# A minibinder for a Streptomyces GNAT family N-acetyltransferase

The target is a GNAT family N-acetyltransferase from Streptomyces.

Target sequence: MHDPEIRRRRDDDLKACVEALATVYEADRYPARWPDDPAGWLTPEGLLGAWAAWDGAHVLGHVALTGTGYAMAAQVGLPSDELTSVSRLFATASARRRGVATALLATAVAAATADGLRPVLEVEDGGVAAVRLYERAGWRLVSSREGDWTTADGRTALLHTYLAPAGGTR

Starting binder: SRLEAVELIDRVAKAMGYSERKREVLKRRAAELASDPAALEKFKRFVRALASGSSGSSSRSNYDYA

Predicted starting complex, target first:
Amino acid sequence: MHDPEIRRRRDDDLKACVEALATVYEADRYPARWPDDPAGWLTPEGLLGAWAAWDGAHVLGHVALTGTGYAMAAQVGLPSDELTSVSRLFATASARRRGVATALLATAVAAATADGLRPVLEVEDGGVAAVRLYERAGWRLVSSREGDWTTADGRTALLHTYLAPAGGTR
Amino acid sequence: SRLEAVELIDRVAKAMGYSERKREVLKRRAAELASDPAALEKFKRFVRALASGSSGSSSRSNYDYA
């Protein structure tokens, strides 16, 4: 048994990250619509850093931190410049239930904490596994709001904002 | 150059009123983007008070639920 290696993503990692995302899309329909530019989707506007979990030459999962917009900061009640947003968190089907997503989330939180930032995120209600992950990791539901679209299964999107546990600062 | 990228982003972030802590995070990212002018320009727009990313963000594909 070997543990996947988690490390900060470099640009030359993006091909392997896109390949992993494609398997997640095929299995889980995440993202909801396949992007025209998958590498660009994994490098969203405001990216501050990203990490991937590796098993040899294959990516098992991914996580990113971005800046936090003023609208989400207002929902949380904290200044935007004290926050960072978790996004692009996924694990391949072959890596599910092996703690890869948990380890990636912990890595992102540790990086944010080292920079004195508190992580937030937004998840659509249909992301049951992600919601369970955040709640088991001690994240707090701060607010919910309707999105302006209909989900693939015909629901009005429901968006949950979670705030990471307060970290002790040293 | 990396220095030029860092100085550019720091100047913009300072003008936008970001804290010193946040400015250091933004500068670290700028250094990573120094060899990609298009990405650096895109990042500059983000820092210049398009911090939400709402002006160009896709709506539903940005949400985590994998």

Every structure and outcome described here is a computed prediction, with no binding measurements behind it.

## The binder's tail and third helix

The first mutant combines R60S and S61D in the binder's C-terminal tail, and its predicted affinity is essentially unchanged. Position 60 has no lasting contact as either arginine or serine. Ser61 only grazes the target's Trp41 and Arg88, and Asp61 grazes Arg88 alone, so there seems little here to lose. The starting design remains the running best.

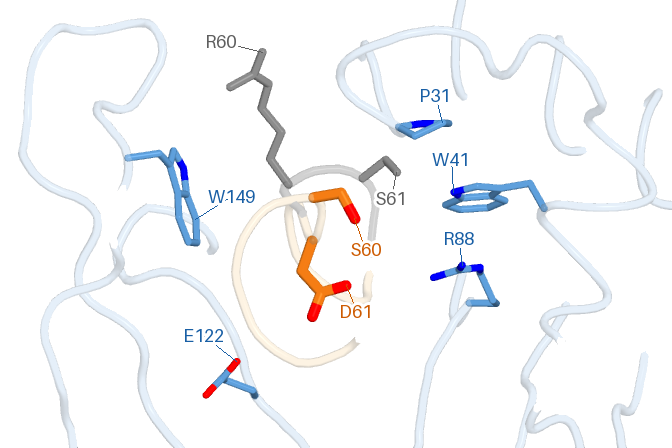
R60S and S61D near the target's Trp41, Arg88 and Trp149, with old side chains in gray, new ones in orange and target residues in blue. Dashes in these pictures mark polar contacts in a single prediction; the text goes by what most predictions agree on, which may be fewer bonds.

With F46I, in helix 3, the binder is predicted to bind worse. Phe46 lies against the target's Glu45, Gly46 and Gly67, whereas the isoleucine mutant cannot be placed reliably on the target. Glycines leave backbone exposed, and a flat ring probably covers such a surface better than a branched side chain does. Phe46 stays.

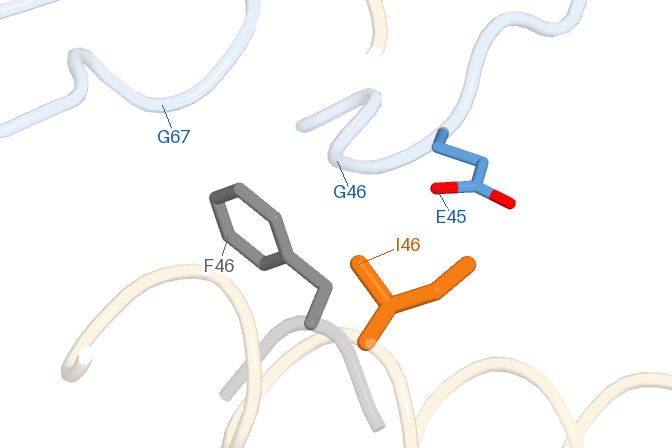
F46I beside the target's Glu45, Gly46 and Gly67.

## The loop facing the target's Asp81, and the neighbouring helices

Y18H, in the loop before helix 2, gives a better predicted binder. Tyr18 simply rests against the target's Asp81; histidine keeps that contact and adds a hydrogen bond. The binder also settles differently, bringing its Ser19 against Asp81 and its Tyr65 against the target's Leu89. The smaller ring plausibly puts a hydrogen-bond donor where the carboxylate can use it. This mutant becomes the running best.

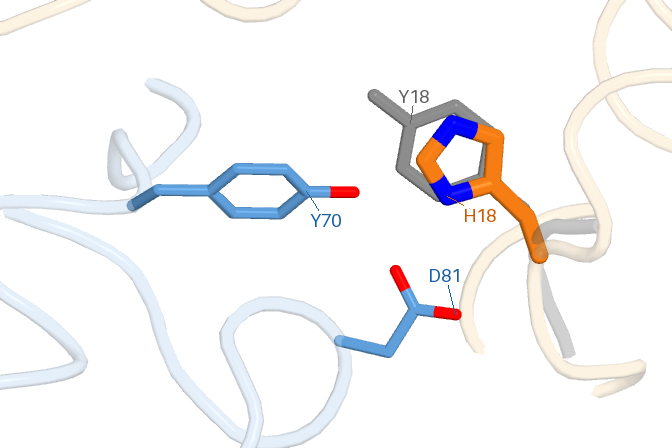
Y18H with the target's Tyr70 and Asp81.

Together, S19L and R28L are expected to reduce affinity sharply. In the running best, Ser19 sits against the target's Asp81 and hydrogen-bonds to it through the backbone, while Arg28 in helix 2 forms a salt bridge with the target's Asp115. The mutant has no dependable bound structure. Leucine could crowd the first site and cannot supply the charge at the second, but the two effects cannot be separated. Neither replacement is kept.

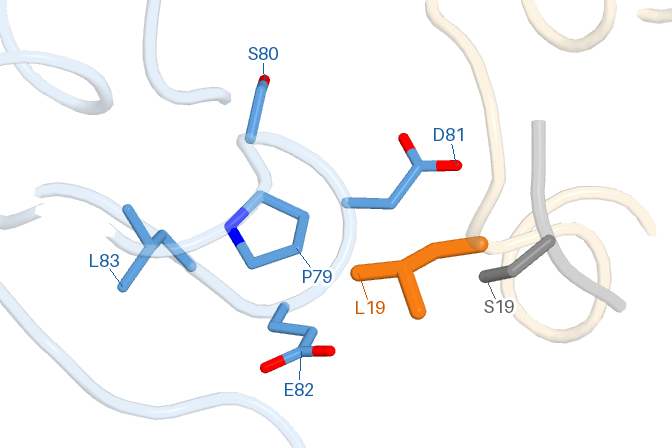
S19L, overlaid on the earlier binding pose, beside the target's Ser80, Asp81 and Glu82.

The mutant carrying R28H and L50A is predicted to bind more weakly. Histidine, shorter and usually neutral, gives up the salt bridge to the target's Asp115 and leans on the target's Arg8 instead. Ala50 loses the faint contact of Leu50 with the target's Tyr70 and Ser80, and the binder's Lys22 loses a backbone partner at the target's Leu83. The missing salt bridge is a likely cost, though L50A may contribute. The running best stands.

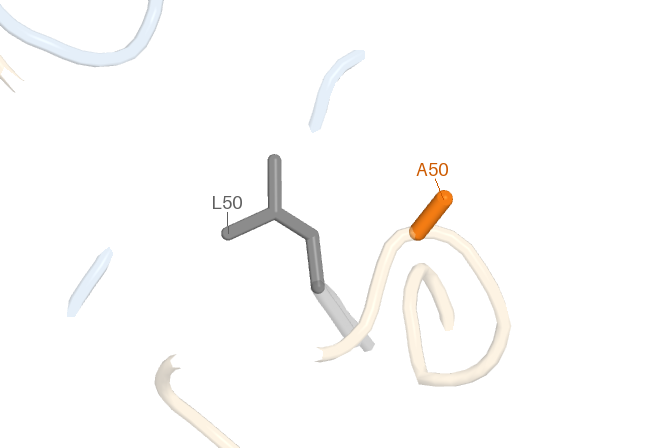
L50A, with the old binder overlaid on the new pose and no target residue close enough to show.

## Helix 3, the tail and the edges of helix 2

Pairing F46Y with D64N is expected to enhance affinity. Tyr46 keeps a ring against the target's Glu45 and Gly46. In the tail, Asp64 only brushes the target, but Asn64 nestles against its Val86, Ser87 and Leu89 and hydrogen-bonds to the backbone of Val86, Arg88, Leu89 and Glu122. An amide can donate hydrogen bonds as well as accept them, which may allow this fit. The gain belongs to the pair, and both replacements enter the running best.

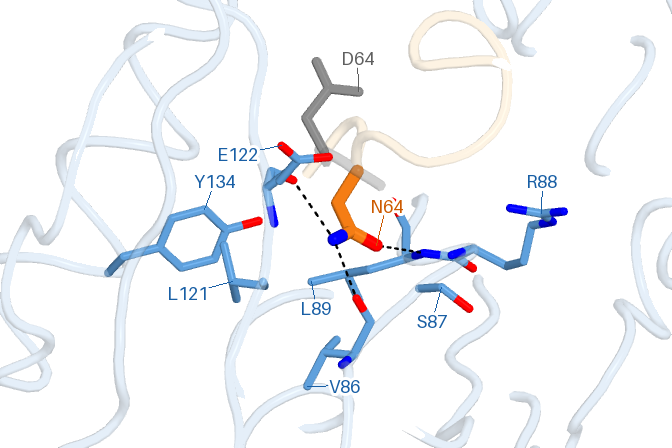
D64N among the target's Val86, Ser87, Arg88, Leu89 and Glu122.

S19K with E32K makes a much poorer predicted binder. Ser19 had been nestled against the target's Asp81, and Glu32 in helix 2 had formed a salt bridge with the target's Arg8; the mutant finds no convincing placement. Lys32 would face a like charge, and Lys19 may be too long for its site, so either could be responsible. Both are discarded.

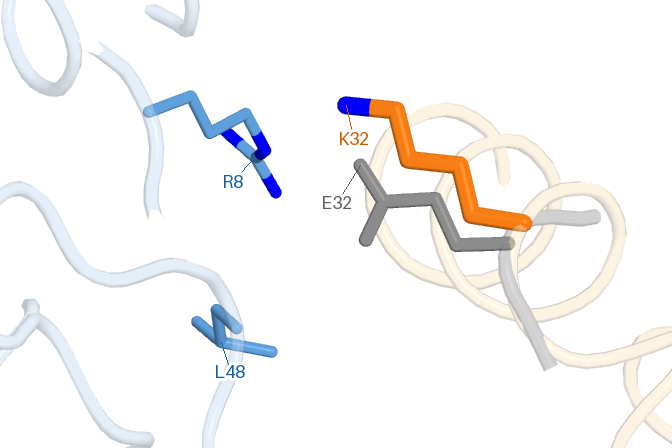
E32K, overlaid on the earlier binding pose, near the target's Arg8 and Leu48.

On its own, R60S leaves predicted binding about the same. Arg60 now lies against the target's Ala32 and Trp149, but also near the positive Arg33. Serine retains only the Trp149 contact, and the tail loses hydrogen bonds to the target's Asp148 and Tyr134. Relief from repulsion may offset those losses, or these contacts may count for little. Arg60 is retained.

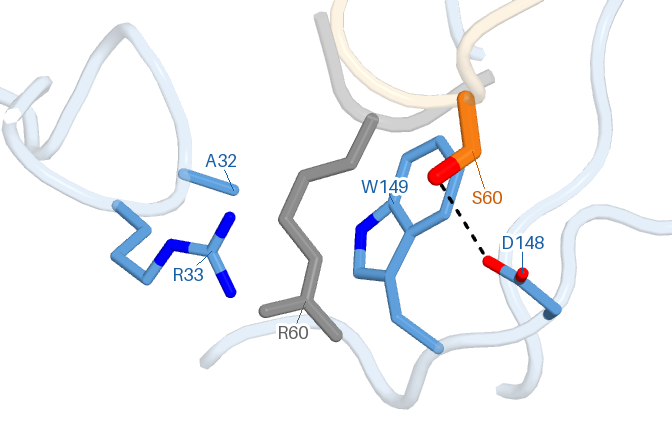
R60S with the target's Ala32, Arg33, Asp148 and Trp149.

Y65R makes no appreciable difference to predicted affinity. Tyr65 touches the target's Val24, Asp28, Tyr30 and Phe90 and hydrogen-bonds to its Asp28 and Arg96. Arginine covers less of this patch but forms a salt bridge with Asp28 and preserves the backbone pairing with the target's Leu89. The exchange looks roughly even, and the running best keeps Tyr65.

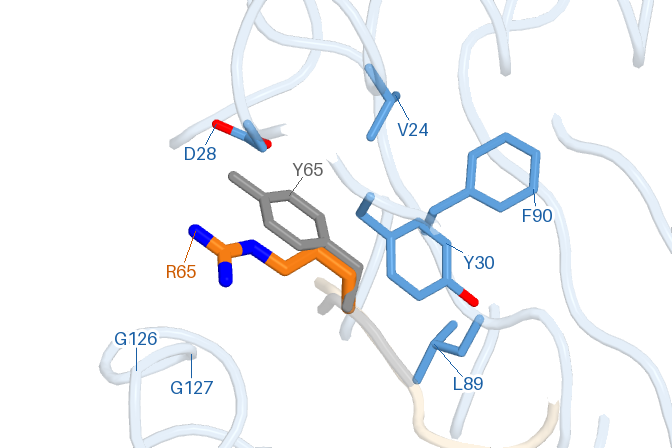
Y65R near the target's Val24, Asp28, Tyr30, Leu89 and Phe90.

A mutant with R21L and Y46L is predicted to bind far more weakly. Arg21 in helix 2 had stretched along the target's Asp115, Gly116 and Leu117, and Tyr46 had covered its Glu45 and Gly46. With the leucines, the bound arrangement becomes uncertain. Losing the ring echoes F46I, although the shorter, uncharged residue at 21 may matter too. Neither is carried forward.

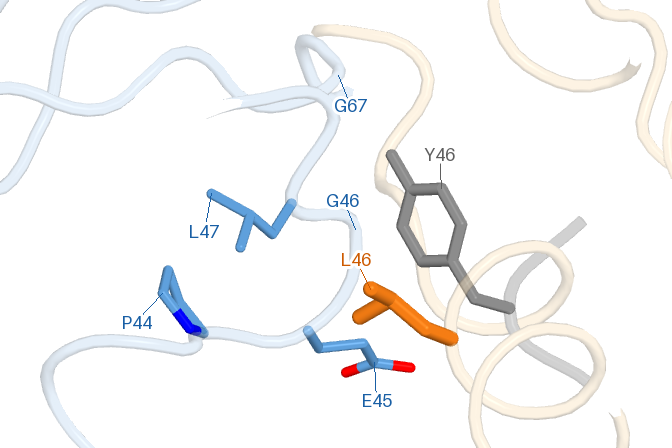
Y46L, overlaid on the earlier binding pose, beside the target's Glu45, Gly46 and Gly67.

Y46F and N64Y together yield a poorer predicted binder. Phe46 returns to its original contacts with the target's Glu45, Gly46 and Gly67. Tyr64 abandons the asparagine's backbone hydrogen bonds and rests on the target's Tyr30. It is tempting to blame the tail, but the hydroxyl at 46 disappears in the same step, so the cause stays open. Tyr46 and Asn64 remain.

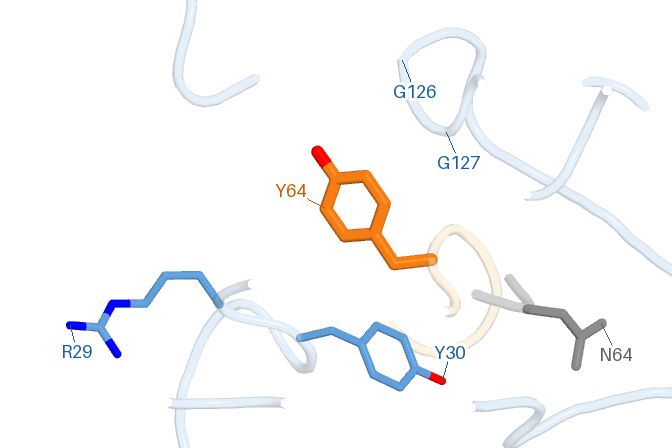
N64Y near the target's Arg29 and Tyr30, with the old binder overlaid on the new pose.

## Around the target's Asp81, Asp115 and Tyr70

With H18K and R28K, the binder is predicted to bind much worse. Lys18 exchanges the histidine's hydrogen bond and close fit for a salt bridge with the target's Asp81, and Lys28 maintains the bridge to the target's Asp115. These contacts do not explain the drop. The flat groups of histidine and arginine may offer a geometry that lysine's flexible tip lacks. The running best is unchanged.

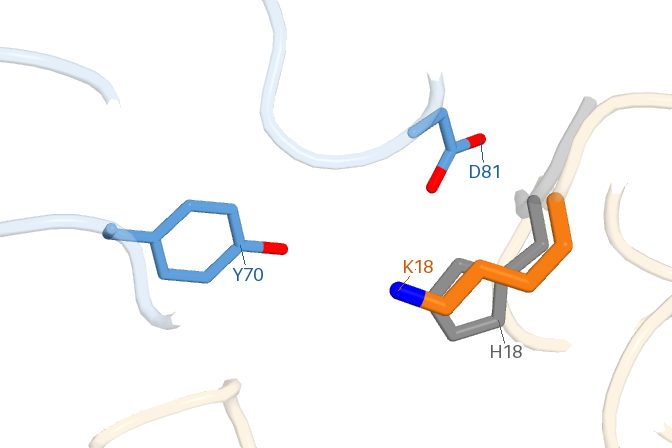
H18K with the target's Tyr70 and Asp81.

A51E, in helix 3, is expected to reduce affinity. Ala51 just reaches the target's Tyr70, while glutamate finds no stable partner. Further away, the binder's Ser19 loosens from the target's Asp81 and its Ala66 loses a hydrogen bond to the target's Tyr134. A larger, charged residue may disturb how the helix sits, though the local contacts give no clear reason. Ala51 stays.

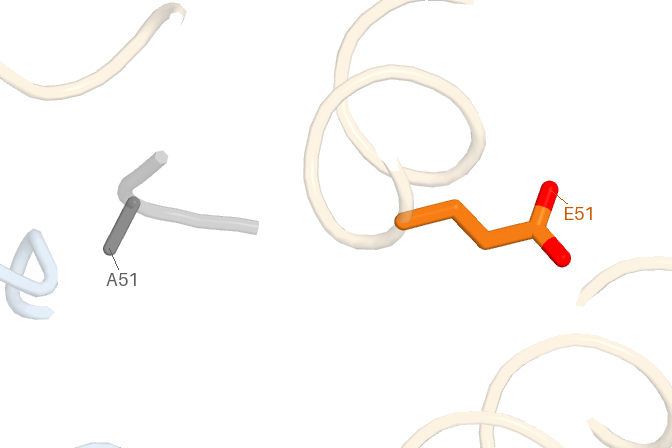
A51E, with the old binder overlaid on the new pose and no target residue near enough to draw.

The combination of A51G and A66E is predicted to bind about as well as the running best. Gly51 keeps the light touch on the target's Tyr70. Glu66 gives up the alanine's backbone hydrogen bonds to the target's Leu89 and Tyr134, ending up loosely beside its Asp28 as the binder repositions. That tolerance suggests the tail's tip contributes little. Neither replacement is adopted.

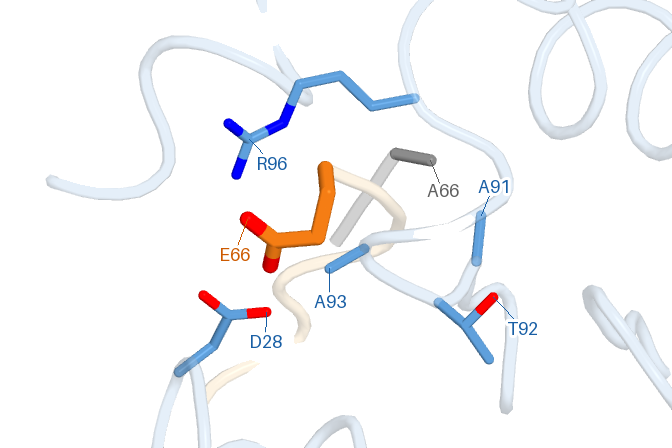
A66E near the target's Asp28 and Arg96, with the old binder overlaid on the new pose.

V25K, in the middle of helix 2, produces a far poorer predicted binder. Val25 fits against the target's Leu48 and Asp115, and with lysine no trustworthy complex emerges. A nearby aspartate might seem to invite a positive charge, but this site apparently needs a compact, nonpolar side chain beside Leu48. Valine is kept.

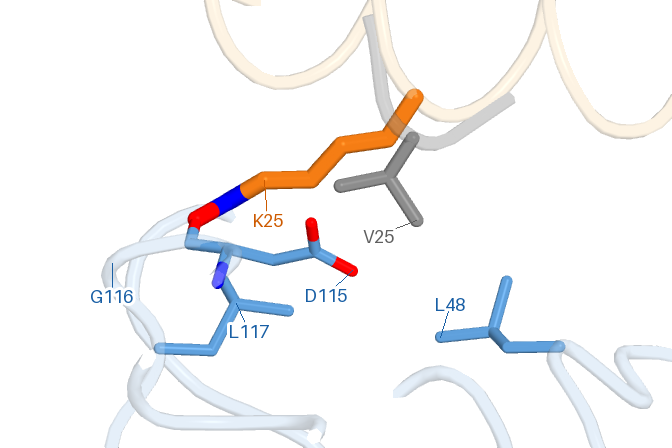
V25K with the target's Leu48, Asp115, Gly116 and Leu117.

## Helix 2, its preceding loop and the tail

The mutant with K22M and N64E is predicted to bind more tightly. Lys22 touches the target's Asp81 without forming a salt bridge; methionine holds that contact and also reaches the target's Leu117, a suitable neighbour for a nonpolar side chain. Meanwhile the binder moves, and Glu64 trades the asparagine's backbone hydrogen bonds for contact with the target's Tyr30. This comparison alone cannot divide the credit. Both replacements pass into the running best.

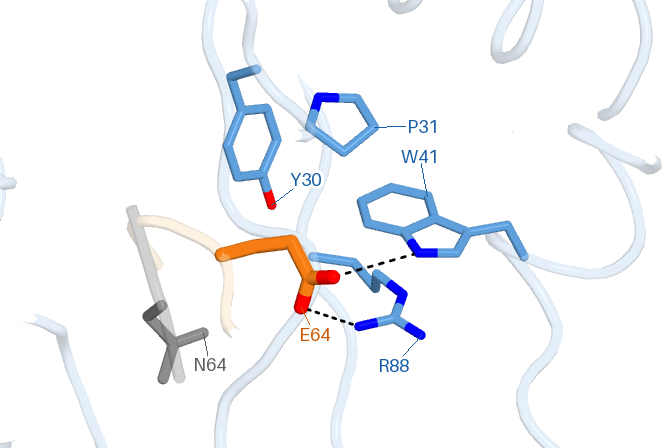
N64E near the target's Tyr30, Trp41 and Arg88, with the old binder overlaid on the new pose.

In this new background, Y65R again has no clear effect on predicted affinity. Tyr65 now merely skims the target's Tyr30, Leu89, Val123 and Ala130. Arginine settles against Tyr30 while the binder's Glu64 loses its contact there, so one light contact seems to substitute for another. Tyr65 remains.

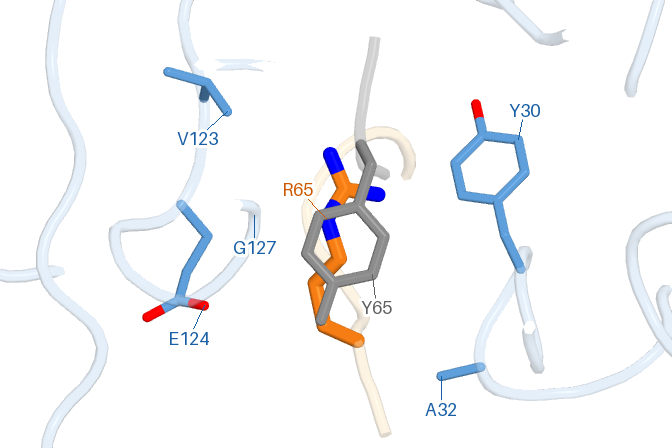
Y65R near the target's Tyr30 and Val123, with the old binder overlaid on the new pose.

Combining E64N with Y65R also leaves predicted binding level with the running best, so neither is kept. Asn64 leaves the target's Tyr30 and recovers its backbone hydrogen bonds to Val86, Arg88, Leu89 and Glu122. Arg65 regains the salt bridge with the target's Asp28. Evidently a richly bonded tail need not improve the prediction. Since asparagine and glutamate do about equally well at 64 alongside Arg65, Met22 is the likelier source of the earlier gain.

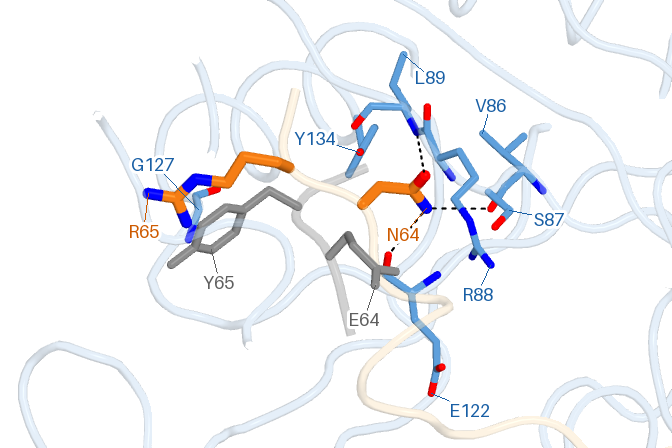
E64N and Y65R near the target's Val86, Arg88, Leu89 and Glu122, with the old binder overlaid on the new pose.

H18R with S59Y is expected to reduce affinity greatly. Arg18 still touches the target's Asp81 but lacks the histidine's hydrogen bond, and position 59 has no consistent contact before or after. The binder shifts, its Phe43 leaving the target's Leu48 and its Tyr46 losing a hydrogen bond to the backbone of the target's Gly67. As with lysine, a long side chain at 18 is the natural suspect, though it is not tested alone. Both replacements are dropped.

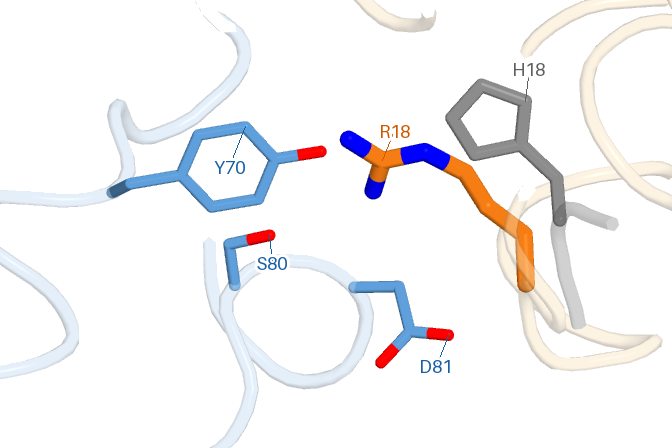
H18R with the target's Tyr70, Ser80 and Asp81.

## What the target asks of a binder

The best design overall carries Y18H, K22M, F46Y and D64E. It is a far better predicted binder than the starting design, and its interface is modelled with confidence.

Final binder: SRLEAVELIDRVAKAMGHSERMREVLKRRAAELASDPAALEKFKRYVRALASGSSGSSSRSNYEYA

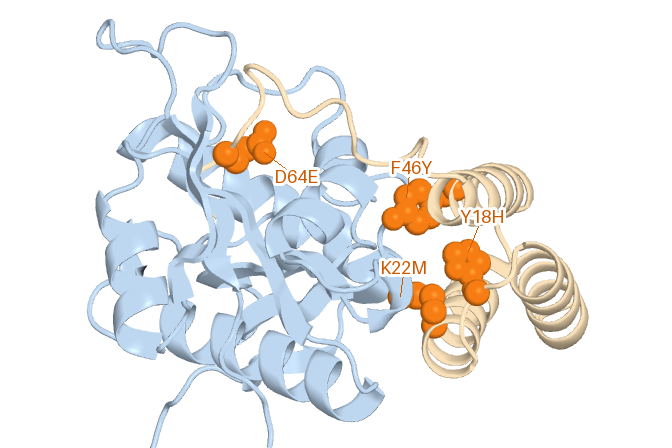
The final complex, with the target in pale blue, the binder in pale orange and side chains that differ from the start as orange spheres.

The predictions favor histidine at binder position 18, hydrogen-bonded to the target's Asp81, with a small serine beside it at 19. In helix 2 they favor methionine at 22, reaching the target's Leu117, and compact valine at 25 against its Leu48. Arg28 and Glu32 pair with the target's Asp115 and Arg8, and Arg21 lies along its Gly116 and Leu117; these look worth keeping, although each is changed only alongside another position.

In helix 3, the predictions favor an aromatic ring at 46 over the target's Glu45 and Gly46, and a small residue at 51 near its Tyr70. The binder's Arg29 and Phe43 also contact the target's Leu48, and its Tyr63 hydrogen-bonds to the target's Glu122, but none is varied. Much of the tail is tolerant, with asparagine or glutamate serving at 64 and tyrosine or arginine at 65.

The clearest replacements to avoid are lysine at 25, isoleucine at 46 and glutamate at 51. Paired replacements also caution against long positive residues at 18, bulk at 19, and giving up Arg28 or Glu32. On this target, matching a nearby charge does not by itself improve predicted binding; side-chain size and shape appear to matter at least as much.